User: What chemical problem does this site on a MarR family winged helix-turn-helix transcriptional regulator pose for a nanobody?
Target: MAKEMGQVFSSSVKTSCTKLEILCHIHSRTEMNQLELQTLLGVDAAAVTRHLRDLKEQQLIFSRKNENDKRNIIVALTPQGESELTELTRRKELFLDKMTRDFSDEELKVMTSFIARISSNLK
Starting nanobody: QVQLQESGGGLVQAGGSLRLSCAASGNTYSIVTMGWYRQAPGKEREFVAGILRDGDTGYADSVKGRFTISRDNAKNTVYLQMNSLKPEDTAVYYCAVVNRPRPNTFESNAYWGQGTQVTVSS

The predicted pose of the binder on its target:
Amino acid sequence: MAKEMGQVFSSSVKTSCTKLEILCHIHSRTEMNQLELQTLLGVDAAAVTRHLRDLKEQQLIFSRKNENDKRNIIVALTPQGESELTELTRRKELFLDKMTRDFSDEELKVMTSFIARISSNLK
Amino acid sequence: QVQLQESGGGLVQAGGSLRLSCAASGNTYSIVTMGWYRQAPGKEREFVAGILRDGDTGYADSVKGRFTISRDNAKNTVYLQMNSLKPEDTAVYYCAVVNRPRPNTFESNAYWGQGTQVTVSS
């Protein structure tokens, strides 16, 4: 199920869940360092590096080293990156609408509470 | 809601310098990112340099060390100082800005200038 949903997401939204999540995190904080992204995404440094390289090649982000902490690479959205995120977010909302089309509002509330309770139990 | 006026393009010999300016007017309060792009004949538009509200900058690898982006907050103007120009820098240069009118949403608006021609002769 999760693999199949990931494939449909990528074809419908035209980006991976991880790539969109990276763009959203950069947008929410204006800037991000690479280590923060590893922590937020739960992935290793090599995976973050590959995603950031791909986003930079697509001209959606730019980066620099932090002069005060040279281990630290700061990334930010370009103007094109901000515009692309707006469109990708719109496509994500359409995908979510499709995924939930046969659920009532009450069913969605119950499902959300179950997921929250599962998450709480794992802490 | 944001208007952009570019200036400073022209013809220059290889090794020369130019300074581009882009003045923003209108609702400039919510501008978060300003930048420069360029498009050479037959090529896709490419990012050149960006500057954030806090002054942090970033550059494409092809222009690092030769180009400097800066901004004047009092004039709402972004500049691109282009030194050691090469024929491959020949392109139409576009100013771009983005604002976020509501900070807790993904809503953003991009505004683009009309472009200014830079021609570097060998």
């Amino acid at each position: 199920m999760a693999k199949e949903m990931g494939q449909v997401f990528s074809s419908s939204v035209k980006t991976s869940c991880t790539k969109l999540e990276i763009l959203c995190h950069i947008h929410s904080r204006t800037e991000m360092n690479q280590l923060e992204l590893q922590t937020l995404l739960g992935v290793d440094a090599a995976a973050v590096t590959r995603h950031l390289r791909d986003l930079k090649e697509q001209q959606l982000i730019f980066s620099r080293k932090n002069e005060n902490d040279k281990r630290n690479i700061i990334v930010a959205l370009t103007p094109q990156g901000e515009s692309e995120l707006t469109e990708l977010t719109r496509r994500k909302e359409l995908f979510l609408d499709k995924m939930t089309r046969d659920f009532s509002d009450e069913e969605l509330k119950v499902m959300t509470s179950f997921i929250a309770r599962i998450s709480s139990n794992l802490k | 809601q944001v208007q952009l006026q570019e200036s400073g393009g022209g013809l220059v010999q290889a090794g020369g310098s130019l300074r581009l300016s882009c003045a923003a007017s209108g609702n400039t309060y919510s501008i978060v990112t300003m930048g420069w792009y360029r498009q050479a004949p037959g090529k896709e538009r490419e990012f050149v340099a960006g500057i954030l509200r806090d002054g942090d900058t970033g550059y494409a690898d092809s222009v690092k060390g030769r180009f400097t982006i800066s901004r004047d907050n009092a004039k709402n103007t972004v500049y691109l100082q282009m030194n050691s120009l090469k024929p491959e820098d020949t392109a139409v240069y576009y100013c771009a800005v983005v604002n976020r009118p509501r900070p807790n949403t993904f809503e953003s608006n991009a505004y683009w200038g009309q472009g200014t021609q830079v021609t570097v002769s060998s």

Advisor: The site spans helices, strands and loops, mixing nonpolar patches with charges of both signs. A binder must cover the former without leaving the latter buried and unpaired. All structures and binding effects here are predictions rather than measurements. Numbering is sequential along each chain, not an antibody scheme.

User: In the binder's CDR3, F106 rests against target C24, H27 and L85, and S108 hydrogen-bonds to target T86. Would dropping F106Y+S108T mean missing a better binder?

Advisor: No, predicted binding declines sharply. No reliable pose emerges, so contacts cannot show whether the added hydroxyl or the added methyl matters.

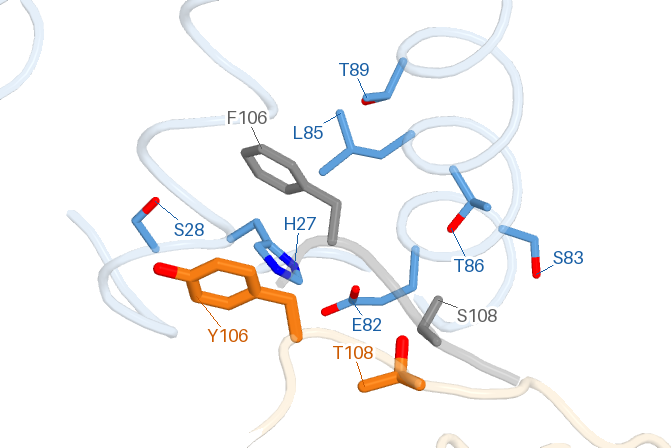
F106Y+S108T laid onto the earlier pose near target H27, L85 and T86, with old side chains gray, new ones orange and target residues blue. Throughout, dashed lines are the polar contacts of just the one model drawn; a bond that most other predictions lack is treated as absent in the text.

User: Binder G35 in CDR1 grazes target P79, and binder A96 packs against it. Is G35R+A96K bad news?

Advisor: Yes, predicted binding is far weaker, with no dependable pose. Two long, charged side chains probably cannot fit beside the nonpolar proline ring.

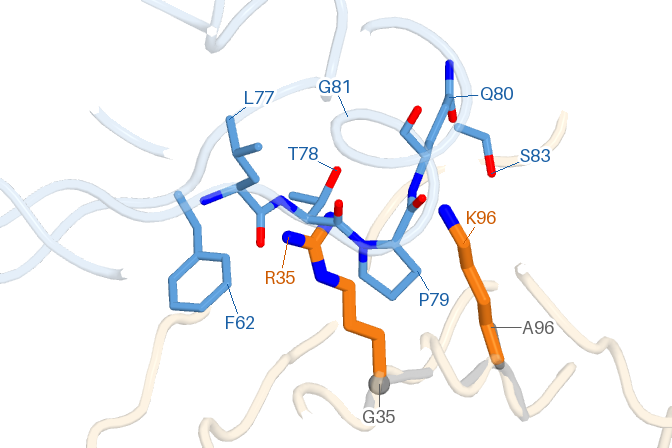
G35R+A96K laid onto the earlier pose near target T78, P79 and Q80.

User: Binder T57 in CDR2 skims target F62 and R64, while binder F106 lies against target C24, H27 and L85. Real talk, is T57A+F106L bad news?

Advisor: No, predicted binding rises, making this the current lead. A57 remains peripheral, while L106 packs against target H27 and hydrogen-bonds to it through its backbone. Leucine may seat the loop better, but neither replacement is isolated.

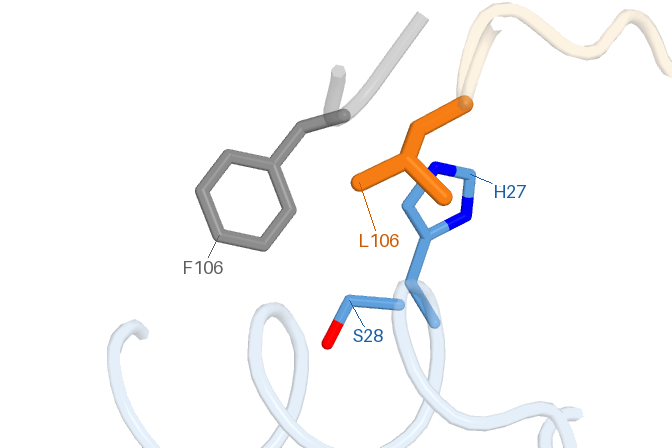
F106L near target H27 and S28, with the old binder laid onto the new pose.

User: Binder T33 in CDR1 sits on target P79, and binder I51 brushes target F62. Comment on whether T33L+I51P favours binding.

Advisor: It strongly disfavours predicted binding, and no convincing pose forms. Leucine may crowd target P79, or proline, lacking a backbone NH, may distort the strand entering CDR2.

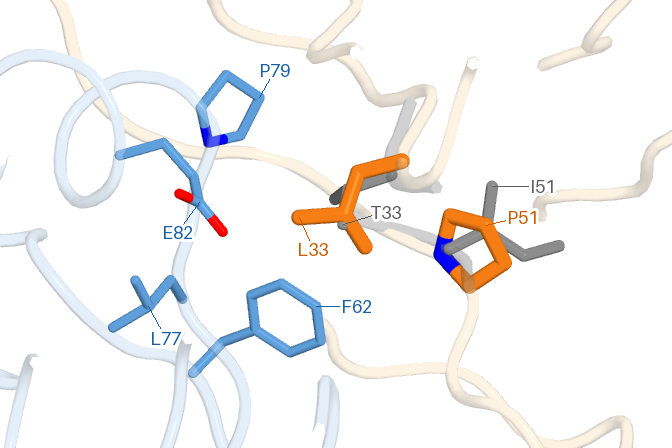
T33L+I51P near target F62 and P79.

User: In the current lead, binder A96 meets target P79 and binder S108 hydrogen-bonds to target E82. Does A96V+S108V damage the interface?

Advisor: Yes, predicted binding suffers badly. V96 still meets target P79, while V108 packs against target E82 and makes a backbone hydrogen bond to T86. Binder L52 loses target T30 and E31. Removing the hydroxyl beside a carboxylate may be costly, as may extra bulk at 96.

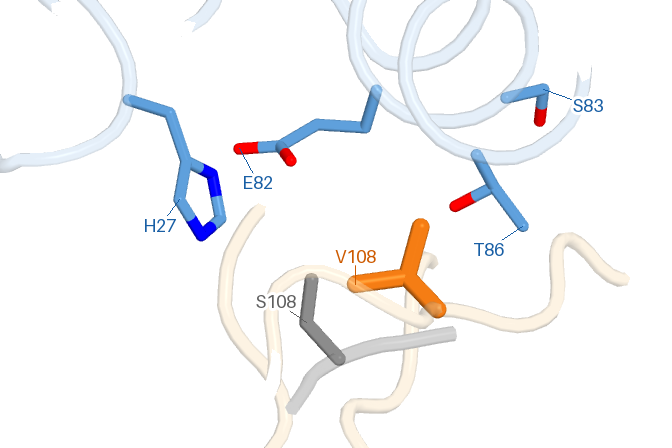
S108V near target E82 and T86.

User: Binder L52 in CDR2 covers target T30, E31, F62 and A76, and binder G58 grazes target F62 and S63. Is L52W+G58S a gain or a loss?

Advisor: Seemingly a large loss, with no credible predicted pose. Tryptophan may overfill the space leucine occupies, though serine could contribute.

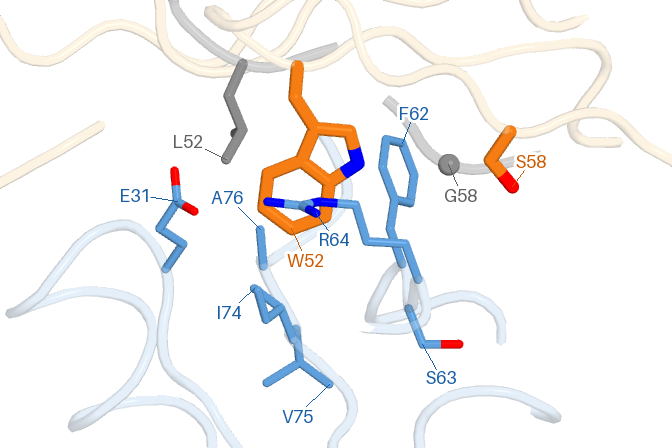
L52W+G58S near target E31, F62, S63 and A76.

User: In CDR3, binder V98 leans on target P79 and E82, and binder L106 holds target H27. Would skipping V98Y+L106S cost us a better binder?

Advisor: No, predicted binding declines. Y98 keeps valine's partners, adds target S83 and hydrogen-bonds to T86, but S106 has no lasting contact. Binder L52 loses target T30 and E31, and binder S108 its bond to E82. Tyrosine's additions apparently cannot offset these losses.

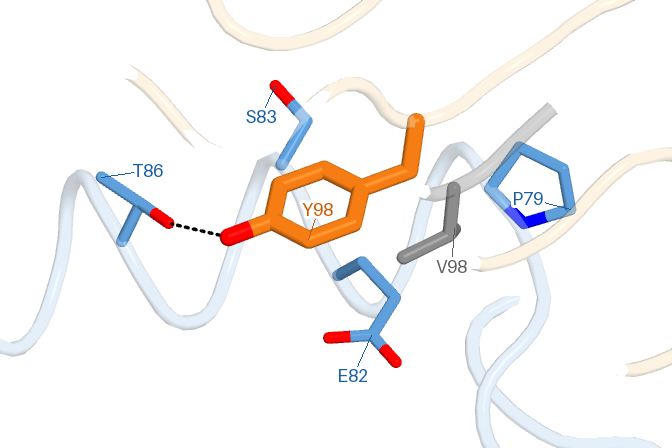
V98Y near target P79, E82, S83 and T86.

User: Binder D56 in CDR2 forms a salt bridge with target R64 but sits near the like-charged target E31. Binder L106 holds target H27. Is D56S+L106Y bad news?

Advisor: Neither good nor bad: predicted binding is about the same, and the current lead stays. S56 hydrogen-bonds to target R64, perhaps trading the salt bridge for less repulsion. Y106 packs against target C24, L85 and T89, with a backbone hydrogen bond to T86. Tyrosine can therefore fit here, which casts some suspicion on S108T in the first design.

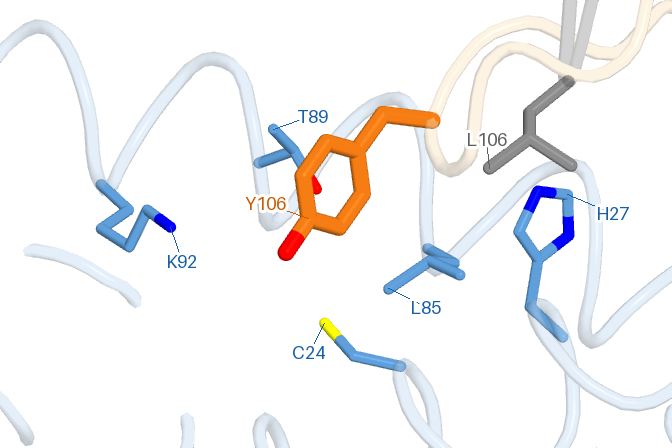
L106Y near target C24, L85 and T89, with the old binder laid onto the new pose.

User: Binder G58 skims target F62 and S63, and binder V98 contacts target P79 and E82. Straight answer, does G58F+V98M hurt?

Advisor: Yes, predicted binding drops steeply and the pose becomes uncertain. A ring replacing glycine could crowd the target strand, or flexible methionine could fit less well than valine.

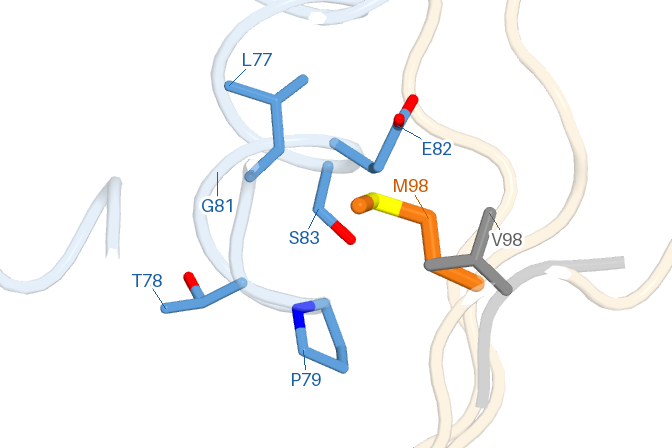
V98M laid onto the earlier pose near target P79 and E82.

User: Binder G50 in CDR2 just reaches target F62, and binder L106 rests on target H27. Does G50P+L106E favour or disfavour binding?

Advisor: It heavily disfavours predicted binding, leaving no trustworthy pose. Proline may disrupt the binder's strand, and glutamate puts a charge where a nonpolar side chain packed.

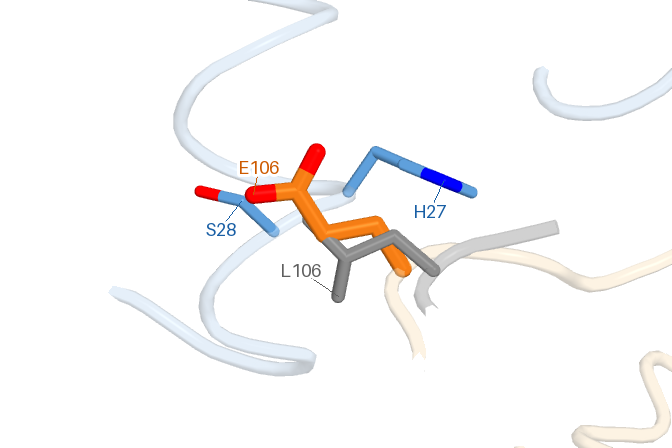
L106E near target H27 and S28.

User: Binder D56 pairs with target R64 close to target E31, and binder A110 in CDR3 brushes target P79 and S83. Does D56R+A110L damage the interface?

Advisor: No, predicted binding benefits, and this becomes the current lead. R56 forms a salt bridge with target E31, despite lying near the positive target R64. L110 packs against target P79, Q80 and S83, and binder S108 gains hydrogen bonds to target T86 and the E82 backbone. Charge pairing and fuller packing could both help. Binder L52 loses target T30 and E31 here too, so that loss alone need not spoil a design.

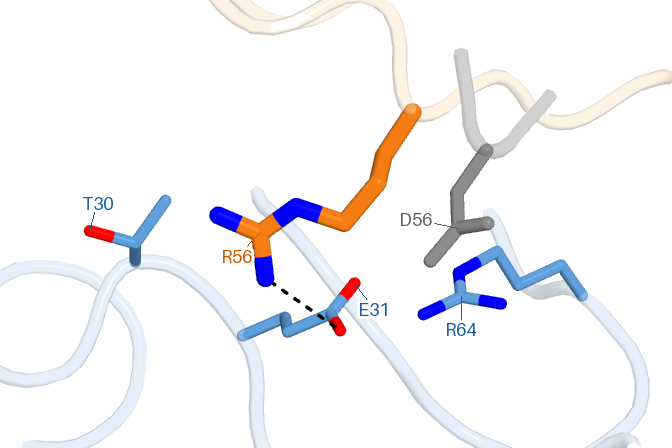
D56R near target E31 and R64.

User: Binder I51 grazes target F62, and binder L110 covers target P79, Q80 and S83. Is I51L+L110R a gain or a loss?

Advisor: Seemingly a loss in predicted binding. L51 remains marginal, while R110 hydrogen-bonds to target S83 but leaves P79 and Q80. Binder S108 loses hydrogen bonds, and binder W112 loses target Q80. One polar contact probably repays too little of the lost packing.

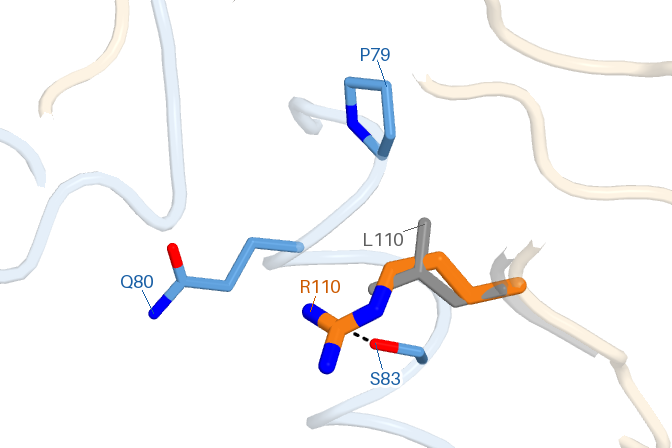
L110R near target P79, Q80 and S83.

User: Binder G58 skims target F62 and S63. Binder L106 now contacts target H27, L85 and T89, with a backbone hydrogen bond to T86. Would omitting G58Y+L106T mean missing an improvement?

Advisor: No, predicted binding falls. Y58 hydrogen-bonds to target E31 and packs against F62, S63, R64 and A76, but T106 hardly reaches the target. Binder F47 loses target Q59, binder R56 stops packing against target R64, and binder D61 loses its salt bridge to target K56. The ring may displace its neighbours while threonine underfills its site.

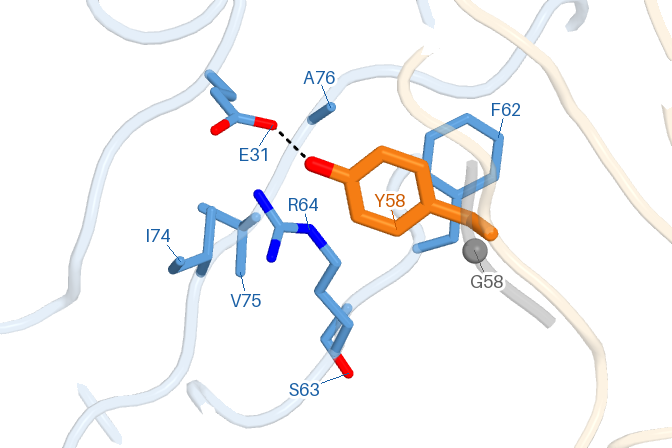
G58Y near target E31, F62, S63, R64 and A76.

User: Binder D54 in CDR2 has no persistent contact, and binder L110 lies on target P79, Q80 and S83. Is D54K+L110V bad news?

Advisor: No, predicted binding improves, giving a new current lead. K54 also lacks a stable contact, while V110 packs against target P79, E82 and S83. Binder L52 regains target T30 and E31, and binder R100 bonds to the target H27 backbone, though binder D61 and L106 lose contacts. Valine may fit more snugly, or lysine may suit the region near target E31.

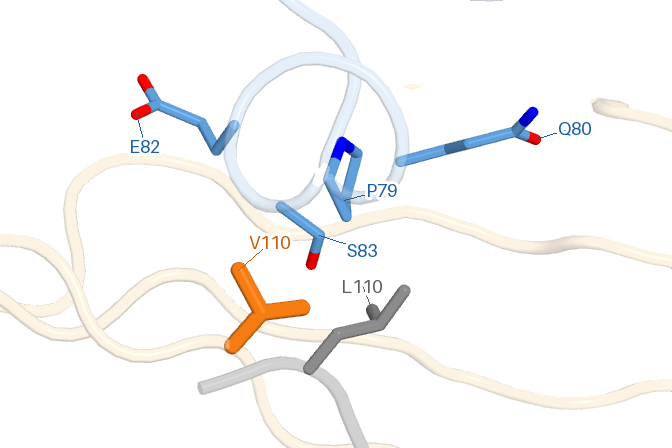
L110V near target P79, E82 and S83.

User: Binder G50 brushes target F62. Binder L106 now packs against target S28, with a backbone hydrogen bond to H27. Real talk, does G50Q+L106V hurt?

Advisor: Yes, predicted binding suffers greatly. Q50 packs against target F62 and hydrogen-bonds to the L77 backbone, V106 holds target H27, and binder R100 gains a salt bridge with target E82. However, binder L52 loses target F62 and A76, suggesting that glutamine pushes it off this nonpolar patch.

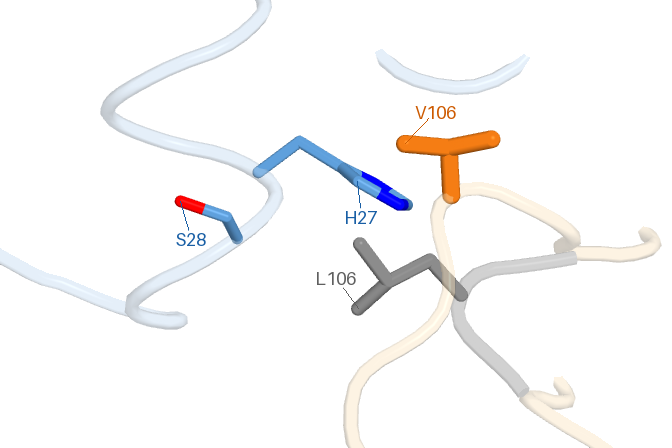
L106V near target H27 and S28.

User: Binder G50 and G58 both graze target F62, and G58 also skims target S63. Comment on whether G50A+G58S favours binding.

Advisor: It disfavours predicted binding. Both new side chains pack against target F62, and S58 hydrogen-bonds to the target S63 backbone. These contacts don't explain the decline, though glycine may allow a closer approach.

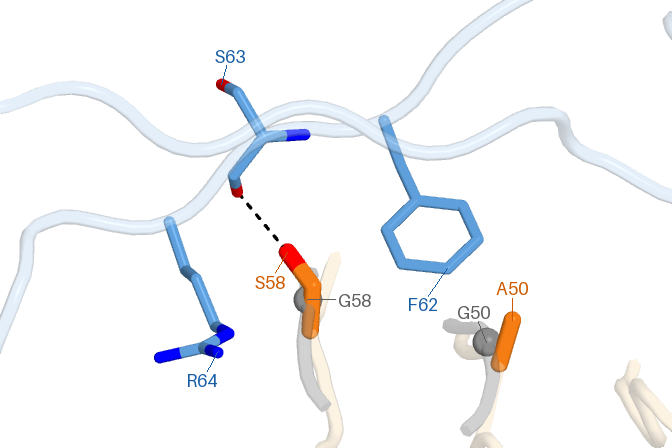
G50A+G58S near target F62, S63 and R64.

User: Which design is best overall, and what does this target want?

Advisor: The best carries D54K+D56R+T57A+F106L+A110V and is predicted to bind far better than the start, with a confidently modelled interface.
Final nanobody: QVQLQESGGGLVQAGGSLRLSCAASGNTYSIVTMGWYRQAPGKEREFVAGILRKGRAGYADSVKGRFTISRDNAKNTVYLQMNSLKPEDTAVYYCAVVNRPRPNTLESNVYWGQGTQVTVSS

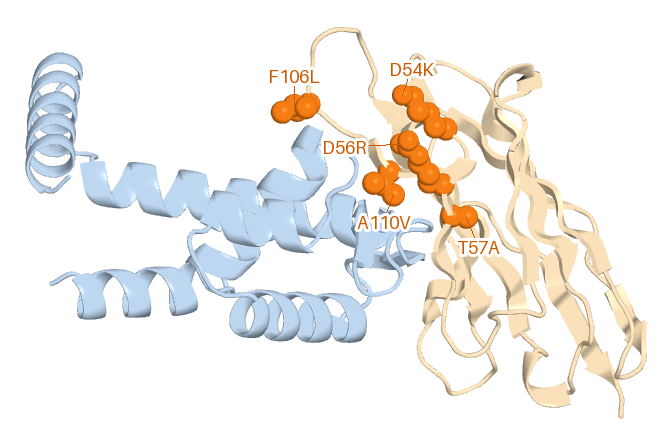
The final complex, with the target pale blue, the binder pale orange and side chains differing from the start as orange spheres.

The predictions favour compact residues around target P79: binder T33, A96, V98 and a nonpolar V110. Framework Y37 hydrogen-bonds to target T78 and Q80, while binder F47 and L52 cover target F62. Arginine at binder 56 pairs with target E31. Binder R100 and L106 hold target H27, with leucine the best-supported choice at 106.

Since replacements come in pairs, individual credit remains uncertain. Still, the predictions favour keeping binder S108 and the glycines at 35, 50 and 58. They argue against prolines entering CDR2, long charged side chains beside target P79, small or acidic residues at binder 106, and new contacts that displace existing packing.